# Substitutions in a minibinder against muconolactone delta-isomerase

Target, bacterial muconolactone delta-isomerase: MRYLMQVRIPSEAGNRALRDPQFGERMAGLLADIKAEAAYFSTLDGQRGAYIVVQFDDASAMPRLAEPFFLWLNADVTFLPVMRPEDLGAATPSIRAAVQQWGQT

Starting design, a 93-residue minibinder: SDEILDEPIDFKNLSEFQRLELLSVFFNAILEFKRVSNNPEYSDEEKERAVERLKRVASFLEKVYRKNKDEDIRKSSLSEANLLRRIIEEYES

Co-folded model of the target and the binder:
Amino acid sequence: MRYLMQVRIPSEAGNRALRDPQFGERMAGLLADIKAEAAYFSTLDGQRGAYIVVQFDDASAMPRLAEPFFLWLNADVTFLPVMRPEDLGAATPSIRAAVQQWGQT
Amino acid sequence: SDEILDEPIDFKNLSEFQRLELLSVFFNAILEFKRVSNNPEYSDEEKERAVERLKRVASFLEKVYRKNKDEDIRKSSLSEANLLRRIIEEYES
Repeated sequence: MRYLMQVRIPSEAGNRALRDPQFGERMAGLLADIKAEAAYFSTLDGQRGAYIVVQFDDASAMPRLAEPFFLWLNADVTFLPVMRPEDLGAATPSIRAAVQQWGQT
Repeated sequence: SDEILDEPIDFKNLSEFQRLELLSVFFNAILEFKRVSNNPEYSDEEKERAVERLKRVASFLEKVYRKNKDEDIRKSSLSEANLLRRIIEEYES
């Protein structure tokens, strides 16, 4: 399953990262280690944030993915399951059934 | 998307959002290269396009190093560019 990892970086850690010339190399290594599909840096709830696309099937993967961000950046981490267009398409029969049973006219 | 690389940019006075966008471009270029270079299903042409992307990002970061007013941004940009140049050199050697 594919997840959007949302990483919110507190200002103190984010300020340190901006001044650290090794931040880019360390983050590149971390993203490779967790096998990130893509990574986007932006804002999240008024702080610096990262949005990282990962894949895993077992919940036991979550500490391996999150602990580096907890320990290094003192970050808040959430996982949001996401669908590709194909995944949404595969749900069509169940969506139709739900509309028939619960949908309003 | 690498749109920031094609925009008219004030290298001296990068905004916080421009720095975050550039950082995203930097990491995604590396991730794409590592994915492509480790997979024999990708053609030599596809691998070379990924390397060309690294070169474009490195050149952009070298301009930030040369022109930006902020010493910390210059140092980080140089470190990032040097990492990309090492990856490129290793691939082409």

The site combined a largely helical stretch of the target, from A17 to A32, with a neighbouring strand, from E37 to F41. Binder helix 1 lay across both, making nonpolar contacts and hydrogen bonds to the strand's backbone, while helix 3 met target R19, P21 and E25. Below, residues belong to the binder unless labelled as the target's.

All structures and binding effects described here were computed, not measured.

## 1. L20F and K75R

In the starting design, L20 of helix 1 rested on target F41 and S42, and K75 of helix 3 grazed target P21. Per the model, L20F with K75R probably enhanced recognition of the target, and this design became the running best. F20 kept both contacts and added target R48, while R75 remained marginal. The larger ring plausibly covered more surface, although neither substitution was tested alone.

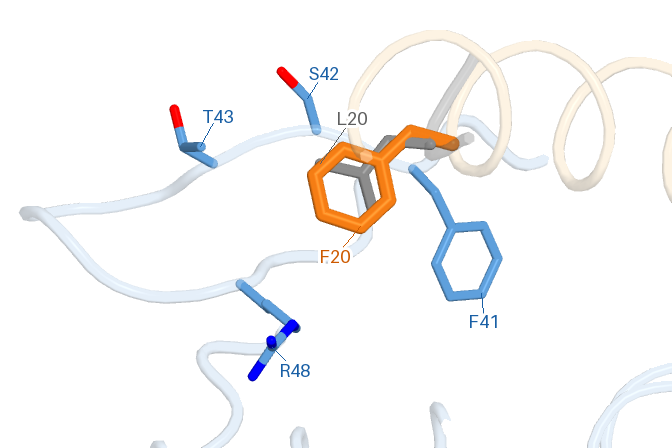
L20F beside target F41, S42, T43 and R48, with the old side chain gray, the new one orange and target residues blue. Each close-up shows one of several predicted models, with close polar atoms joined by dashes; the text goes by what most predictions agree on, which may be fewer bonds.

## 2. S24A and D70Y

S24 of helix 1 lay against target Y40 and hydrogen-bonded to the backbone of target F41; loop residue D70 only brushed target R19. In the S24A/D70Y variant, predicted binding was far weaker than in the running best. No reliable complex emerged. Alanine lacks serine's hydroxyl, so a lost hydrogen bond was a likely cause, but D70Y may have contributed.

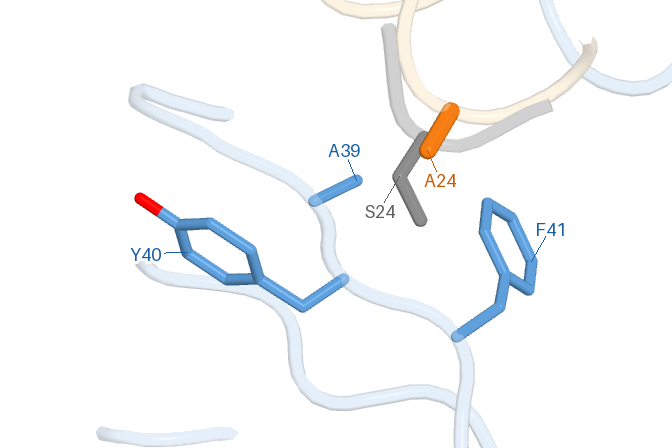
S24A with target A39, Y40 and F41.

## 3. F20M and S24W

F20 contacted target F41, S42 and R48, one helical turn from where S24 met the strand. Checked in silico, F20M with S24W looked like a major downgrade. The binder could not be placed with confidence. Tryptophan may have been too bulky for serine's space, an effect inseparable here from losing the ring at position 20.

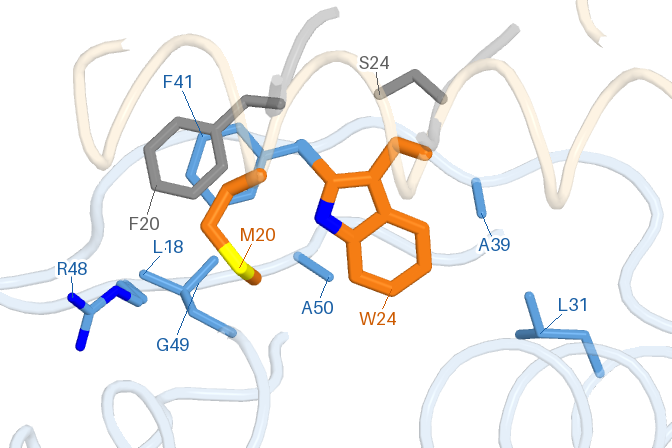
S24W and F20M near target A39, F41 and R48.

## 4. E16D and F27Y

On helix 1, E16 formed a salt bridge with target R48, and F27 sat among target G24, M27, A28, L31 and F41. The model suggested that E16D with F27Y left recognition about the same, so neither was kept. Y27 retained the ring's partners, apparently accommodating its hydroxyl. The shorter D16 lost the salt bridge, and F26 and D72 lost target G24 and R19, respectively, suggesting that these contacts were dispensable.

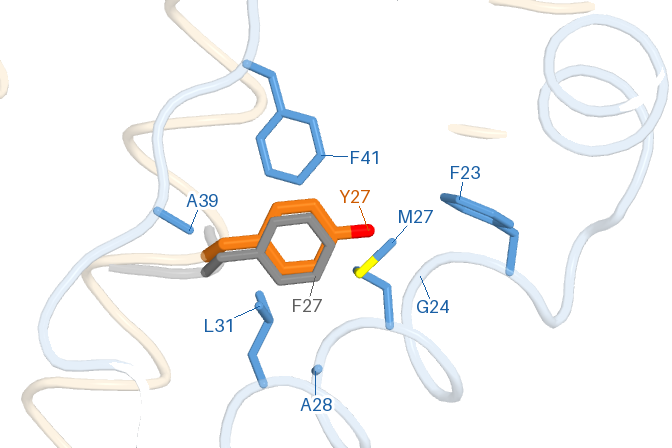
F27Y among target G24, M27, A28, L31 and F41.

## 5. F17Y

F17 of helix 1 leaned on target T43. The F17Y variant was predicted to bind about as strongly as the running best, which stood. Y17 made no stable target contact, and both the E16 salt bridge and D72's contact with target R19 disappeared. This edge of the interface seemed to contribute little.

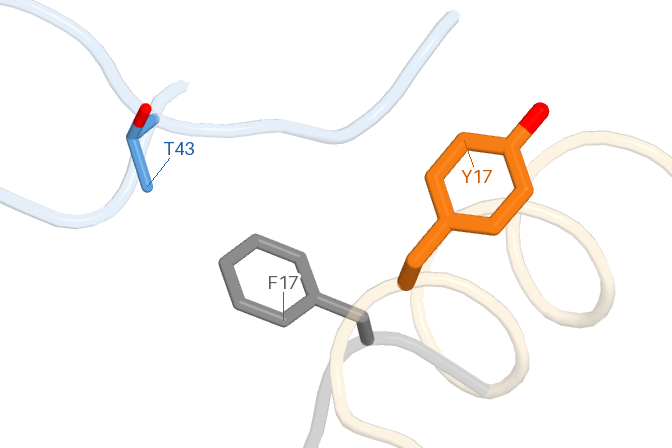
F17Y beside target T43.

## 6. L31F

Binder L31, on helix 1, nestled against target L31, A36 and A38. In silico, L31F looked like a severe downgrade. It yielded no trustworthy pose. Because this lone substitution preserved hydrophobicity, size or shape was the probable problem: a rigid ring may not have fitted between the target's helix and strand.

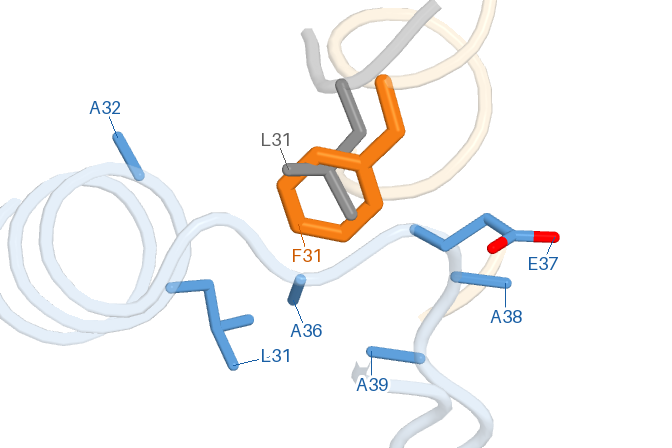
L31F with target L31, A32, A36 and A38.

## 7. N28V and R75V

N28 of helix 1 hydrogen-bonded to the backbone of target A39, while R75 scarcely reached target P21. Per the model, N28V with R75V probably impaired recognition greatly. The binding mode became uncertain. Valine's side chain cannot form hydrogen bonds, making N28V the likelier cause, though either β-branched replacement could also have destabilized its helix.

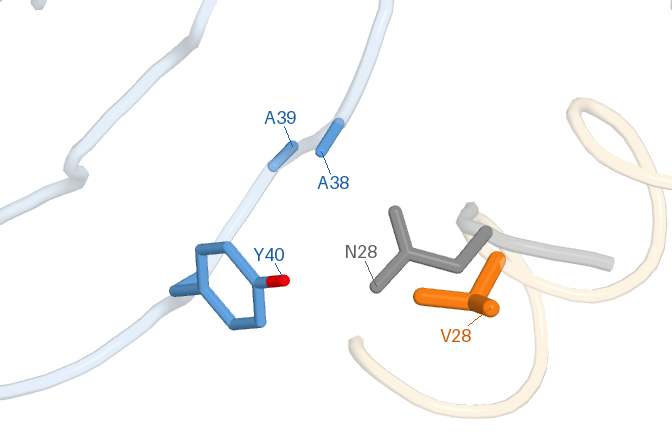
N28V beside target A38, A39 and Y40.

## 8. D70S

D70 made only glancing contact with target R19 from its loop. With D70S, computed binding roughly matched the running best, and the substitution was not retained. S70 had no consistent partner on the target, although S79 gained packing against target P21. The aspartate appeared unnecessary, which was compatible with S24A having caused the decline in design 2.

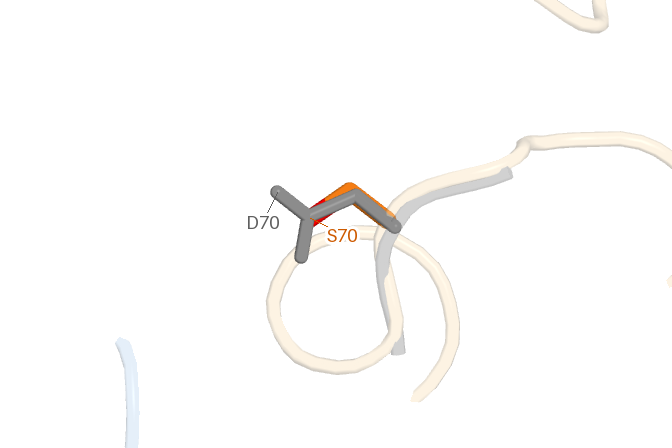
D70S, with the old binder laid onto the new pose and no target residue near enough to draw.

## 9. L31S and S76I

Binder L31 occupied the nonpolar patch of target L31, A36 and A38; S76 of helix 3 skimmed target D20 and P21. Evaluated computationally, L31S with S76I looked much worse than the running best. No dependable arrangement of the chains was found. A small, polar serine probably left the patch unfilled, but a cost from S76I could not be excluded.

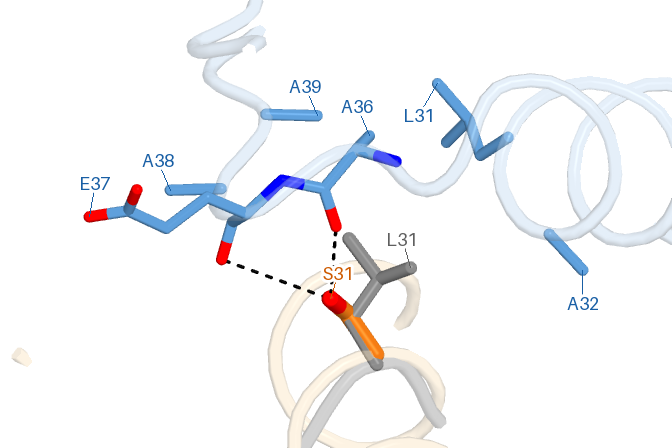
L31S with target L31, A32, A36 and A38.

## 10. R66E and S76L

R66 of helix 2 had no stable target contact, and S76 lay at the fringe of target D20 and P21. According to the model, R66E with S76L probably improved recognition, and both were carried forward.

L76 now packed against target L18, whereas E66 remained unengaged. F20 gained target T43 and S79 packed against target P21, while the E16 salt bridge and the F26 and D72 contacts lapsed. The new leucine pairing offered a plausible hydrophobic gain, though the charge reversal was not assessed separately.

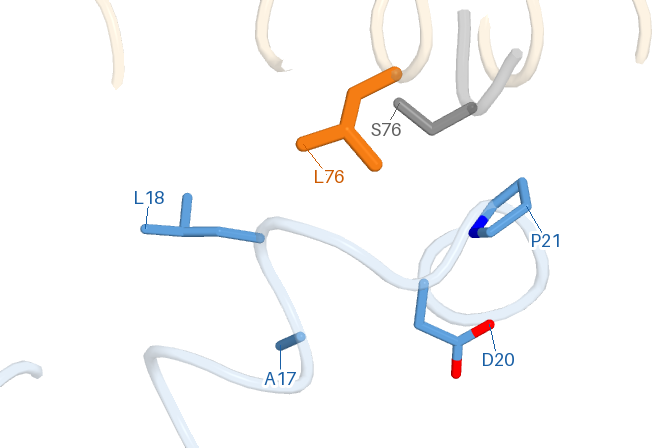
S76L near target A17, L18, D20 and P21.

## 11. F27I and L31I

F27 spanned target G24, M27, A28, L31 and F41, next to binder L31 on its nonpolar patch. In the F27I/L31I variant, the modelled association was far weaker than in the running best. I27 retained target M27, A28 and F41, but I31 kept only target L31; F26 regained target G24. Losing target A36 and A38 suggested that isoleucine's branching fitted position 31 poorly, although the two effects were confounded.

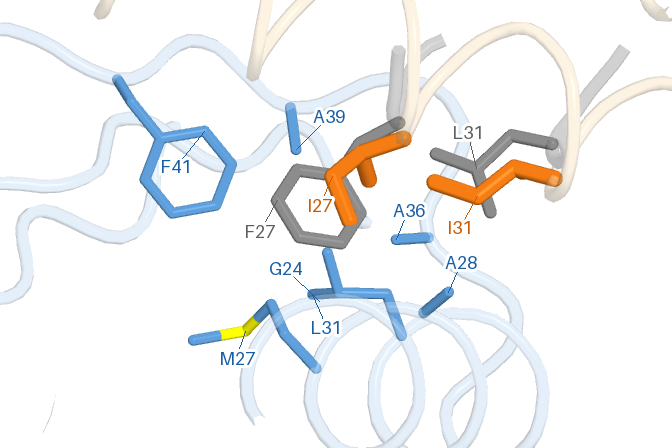
F27I and L31I among target M27, A28, L31, A36 and F41.

## 12. L31M and L76M

Binder L31 touched target L31, A36 and A38, and L76 touched target L18. Checked in silico, L31M with L76M looked like a large step backward. Both methionines kept those partners, M31 adding target A39 and M76 adding target F23, while N28 lost its packing against target A38. The contacts did not readily explain the decline; ordering two flexible side chains may have been costly.

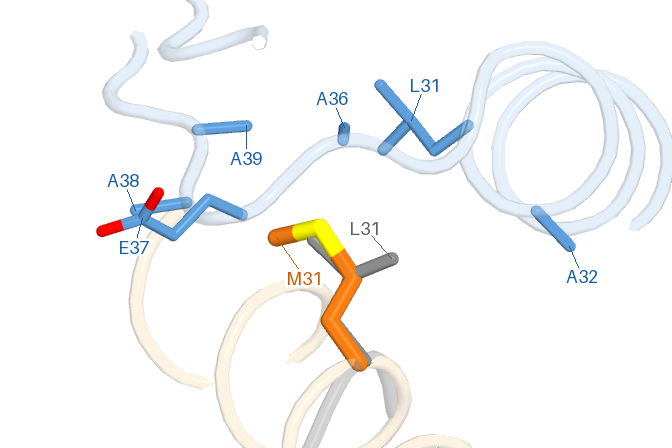
L31M with target L31, A36, A38 and A39.

## 13. F20H and S24W

F20 covered target F41, S42 and T43, and S24 still bonded to the backbone of target F41. Per the model, F20H with S24W probably impaired recognition severely. As in design 3, no convincing complex resulted. The shared tryptophan pointed to crowding at the strand, although both designs also removed F20.

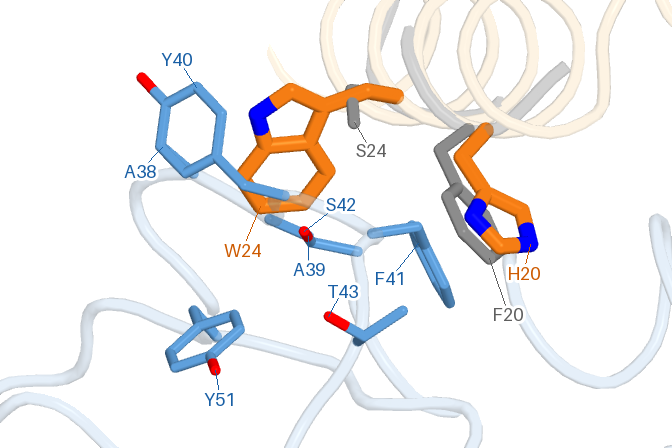
F20H and S24W near target Y40, F41, S42 and T43, with the variant laid onto the earlier design's pose.

## 14. S24N and L31A

S24 engaged target Y40 and F41, while binder L31 met target L31, A36 and A38. The S24N/L31A variant was expected to bind far more weakly than the running best. Its position on the target was unresolved. Asparagine may have missed serine's hydrogen-bond geometry, alanine may have left a cavity, or both.

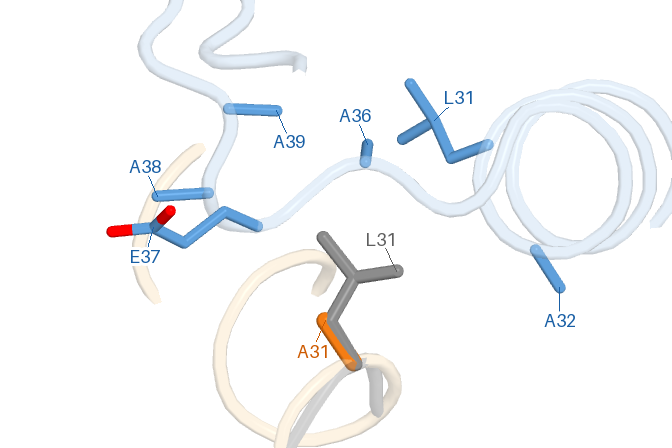
L31A near target L31, A36 and A38, with the variant laid onto the earlier design's pose.

## 15. E3A

E3, in the N-terminal loop, had no persistent contact with the target. In silico, E3A looked neutral, and it was not carried forward. A3 was equally unengaged, as might be expected away from the interface. D72 gained a salt bridge with target R19 without evident benefit.

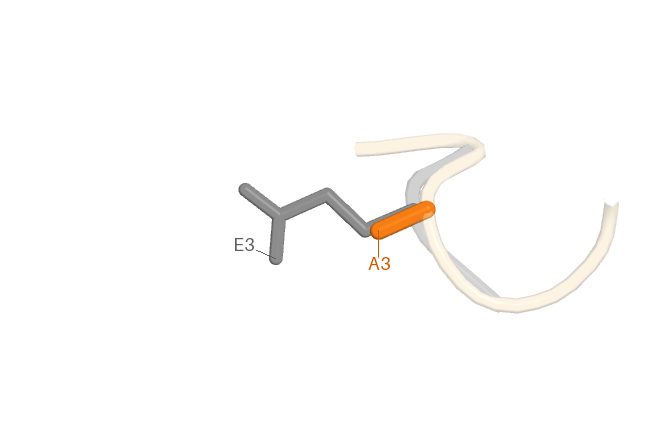
E3A, with no target residue close enough to draw.

## 16. F27V

The F27 ring lay against target G24, M27, A28, L31 and F41. The model indicated that F27V probably enhanced recognition, and it joined the running best.

V27 kept only target A28, L31 and F41. Elsewhere, E16 recovered its salt bridge, F26 regained target G24 and binder L31 reached target A32, while F20 lost target T43 and L76 lost target L18. A compact side chain may have let helix 1 settle more favorably. The result also cast further suspicion on L31I in design 11.

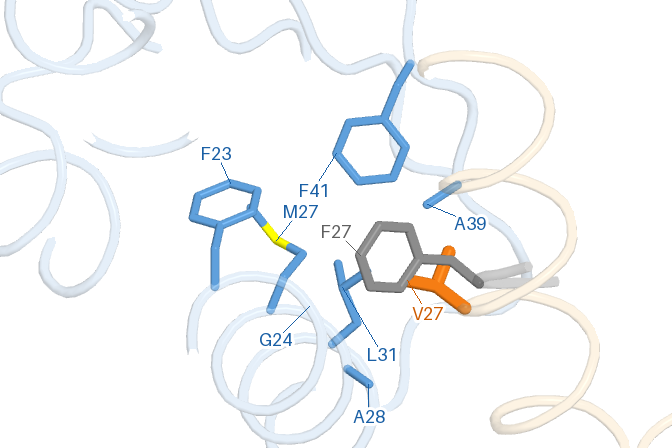
F27V among target G24, M27, A28, L31 and F41.

## 17. F20L and F26Y

F20 contacted target F41, S42 and R48, and F26, also on helix 1, rested on target G24. In the F20L/F26Y variant, predicted binding fell far below that of the running best. L20 no longer reached target R48, while Y26 stayed on target G24. Binder L31 lost target A36 and E80 lost target G24, although I30 gained target A28. This agreed with design 1 in suggesting a preference for F20, but the added hydroxyl at position 26 might also have been unfavorable.

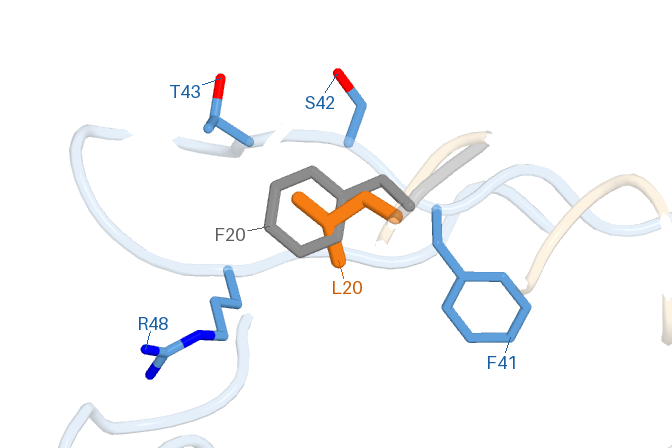
F20L beside target F41, S42, T43 and R48.

## 18. R19F and E80M

Binder R19, on helix 1, made slight contact with target L18, and E80 of helix 3 lay against target G24. Checked in silico, R19F with E80M looked like an upgrade, and both were kept. F19 packed against target L18, as did L76 once more; M80 retained target G24, and F26 added target A28. Exchanging charged for nonpolar side chains probably suited these uncharged partners, though neither substitution could be credited alone.

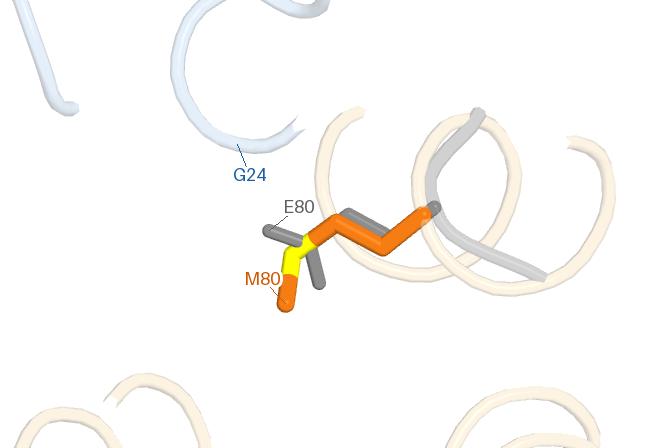
E80M beside target G24.

## The final design and the target's preferences

Design 18 was the best overall and was predicted to bind far better than the starting design, with a confidently modelled interface. It carried R19F, L20F, F27V, R66E, K75R, S76L and E80M.

Final sequence: SDEILDEPIDFKNLSEFQFFELLSVFVNAILEFKRVSNNPEYSDEEKERAVERLKRVASFLEKVYEKNKDEDIRRLSLSMANLLRRIIEEYES

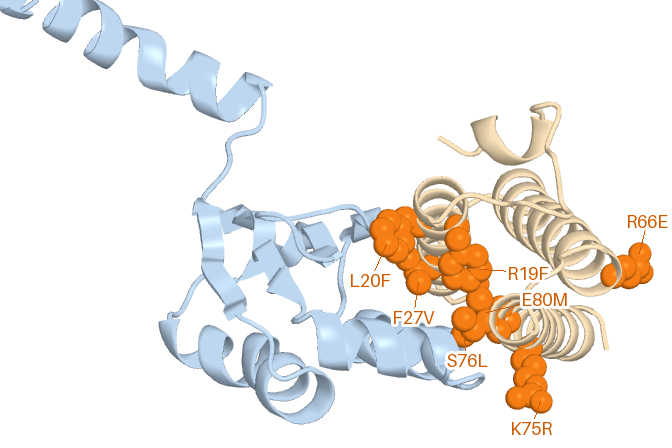
The whole final complex, with the target pale blue, the binder pale orange and side chains that differ from the start as orange spheres.

The predictions favored a helix 1 that combined backbone hydrogen bonds with closely fitted nonpolar packing. Small, polar S24 and N28 bonded to target F41 and A39, and binder L31 fitted against target L31, A32, A36 and A38. Every design altering one of these three positions fared far worse, although only L31F was tested alone. At position 27, compact valine was preferred to phenylalanine despite touching less of the target.

Around this core, paired substitutions favored phenylalanine at position 20 over target F41, S42 and R48, nonpolar F19 and L76 against target L18, and methionine at position 80 against target G24. Changes at positions 3, 16 and 17, and serine at position 70, made little difference. The predictions argued against bulk at position 24, removal of the hydrogen-bonding groups at 24 and 28, loss of the ring at 20, and replacement of leucine at 31, even by another hydrophobic residue.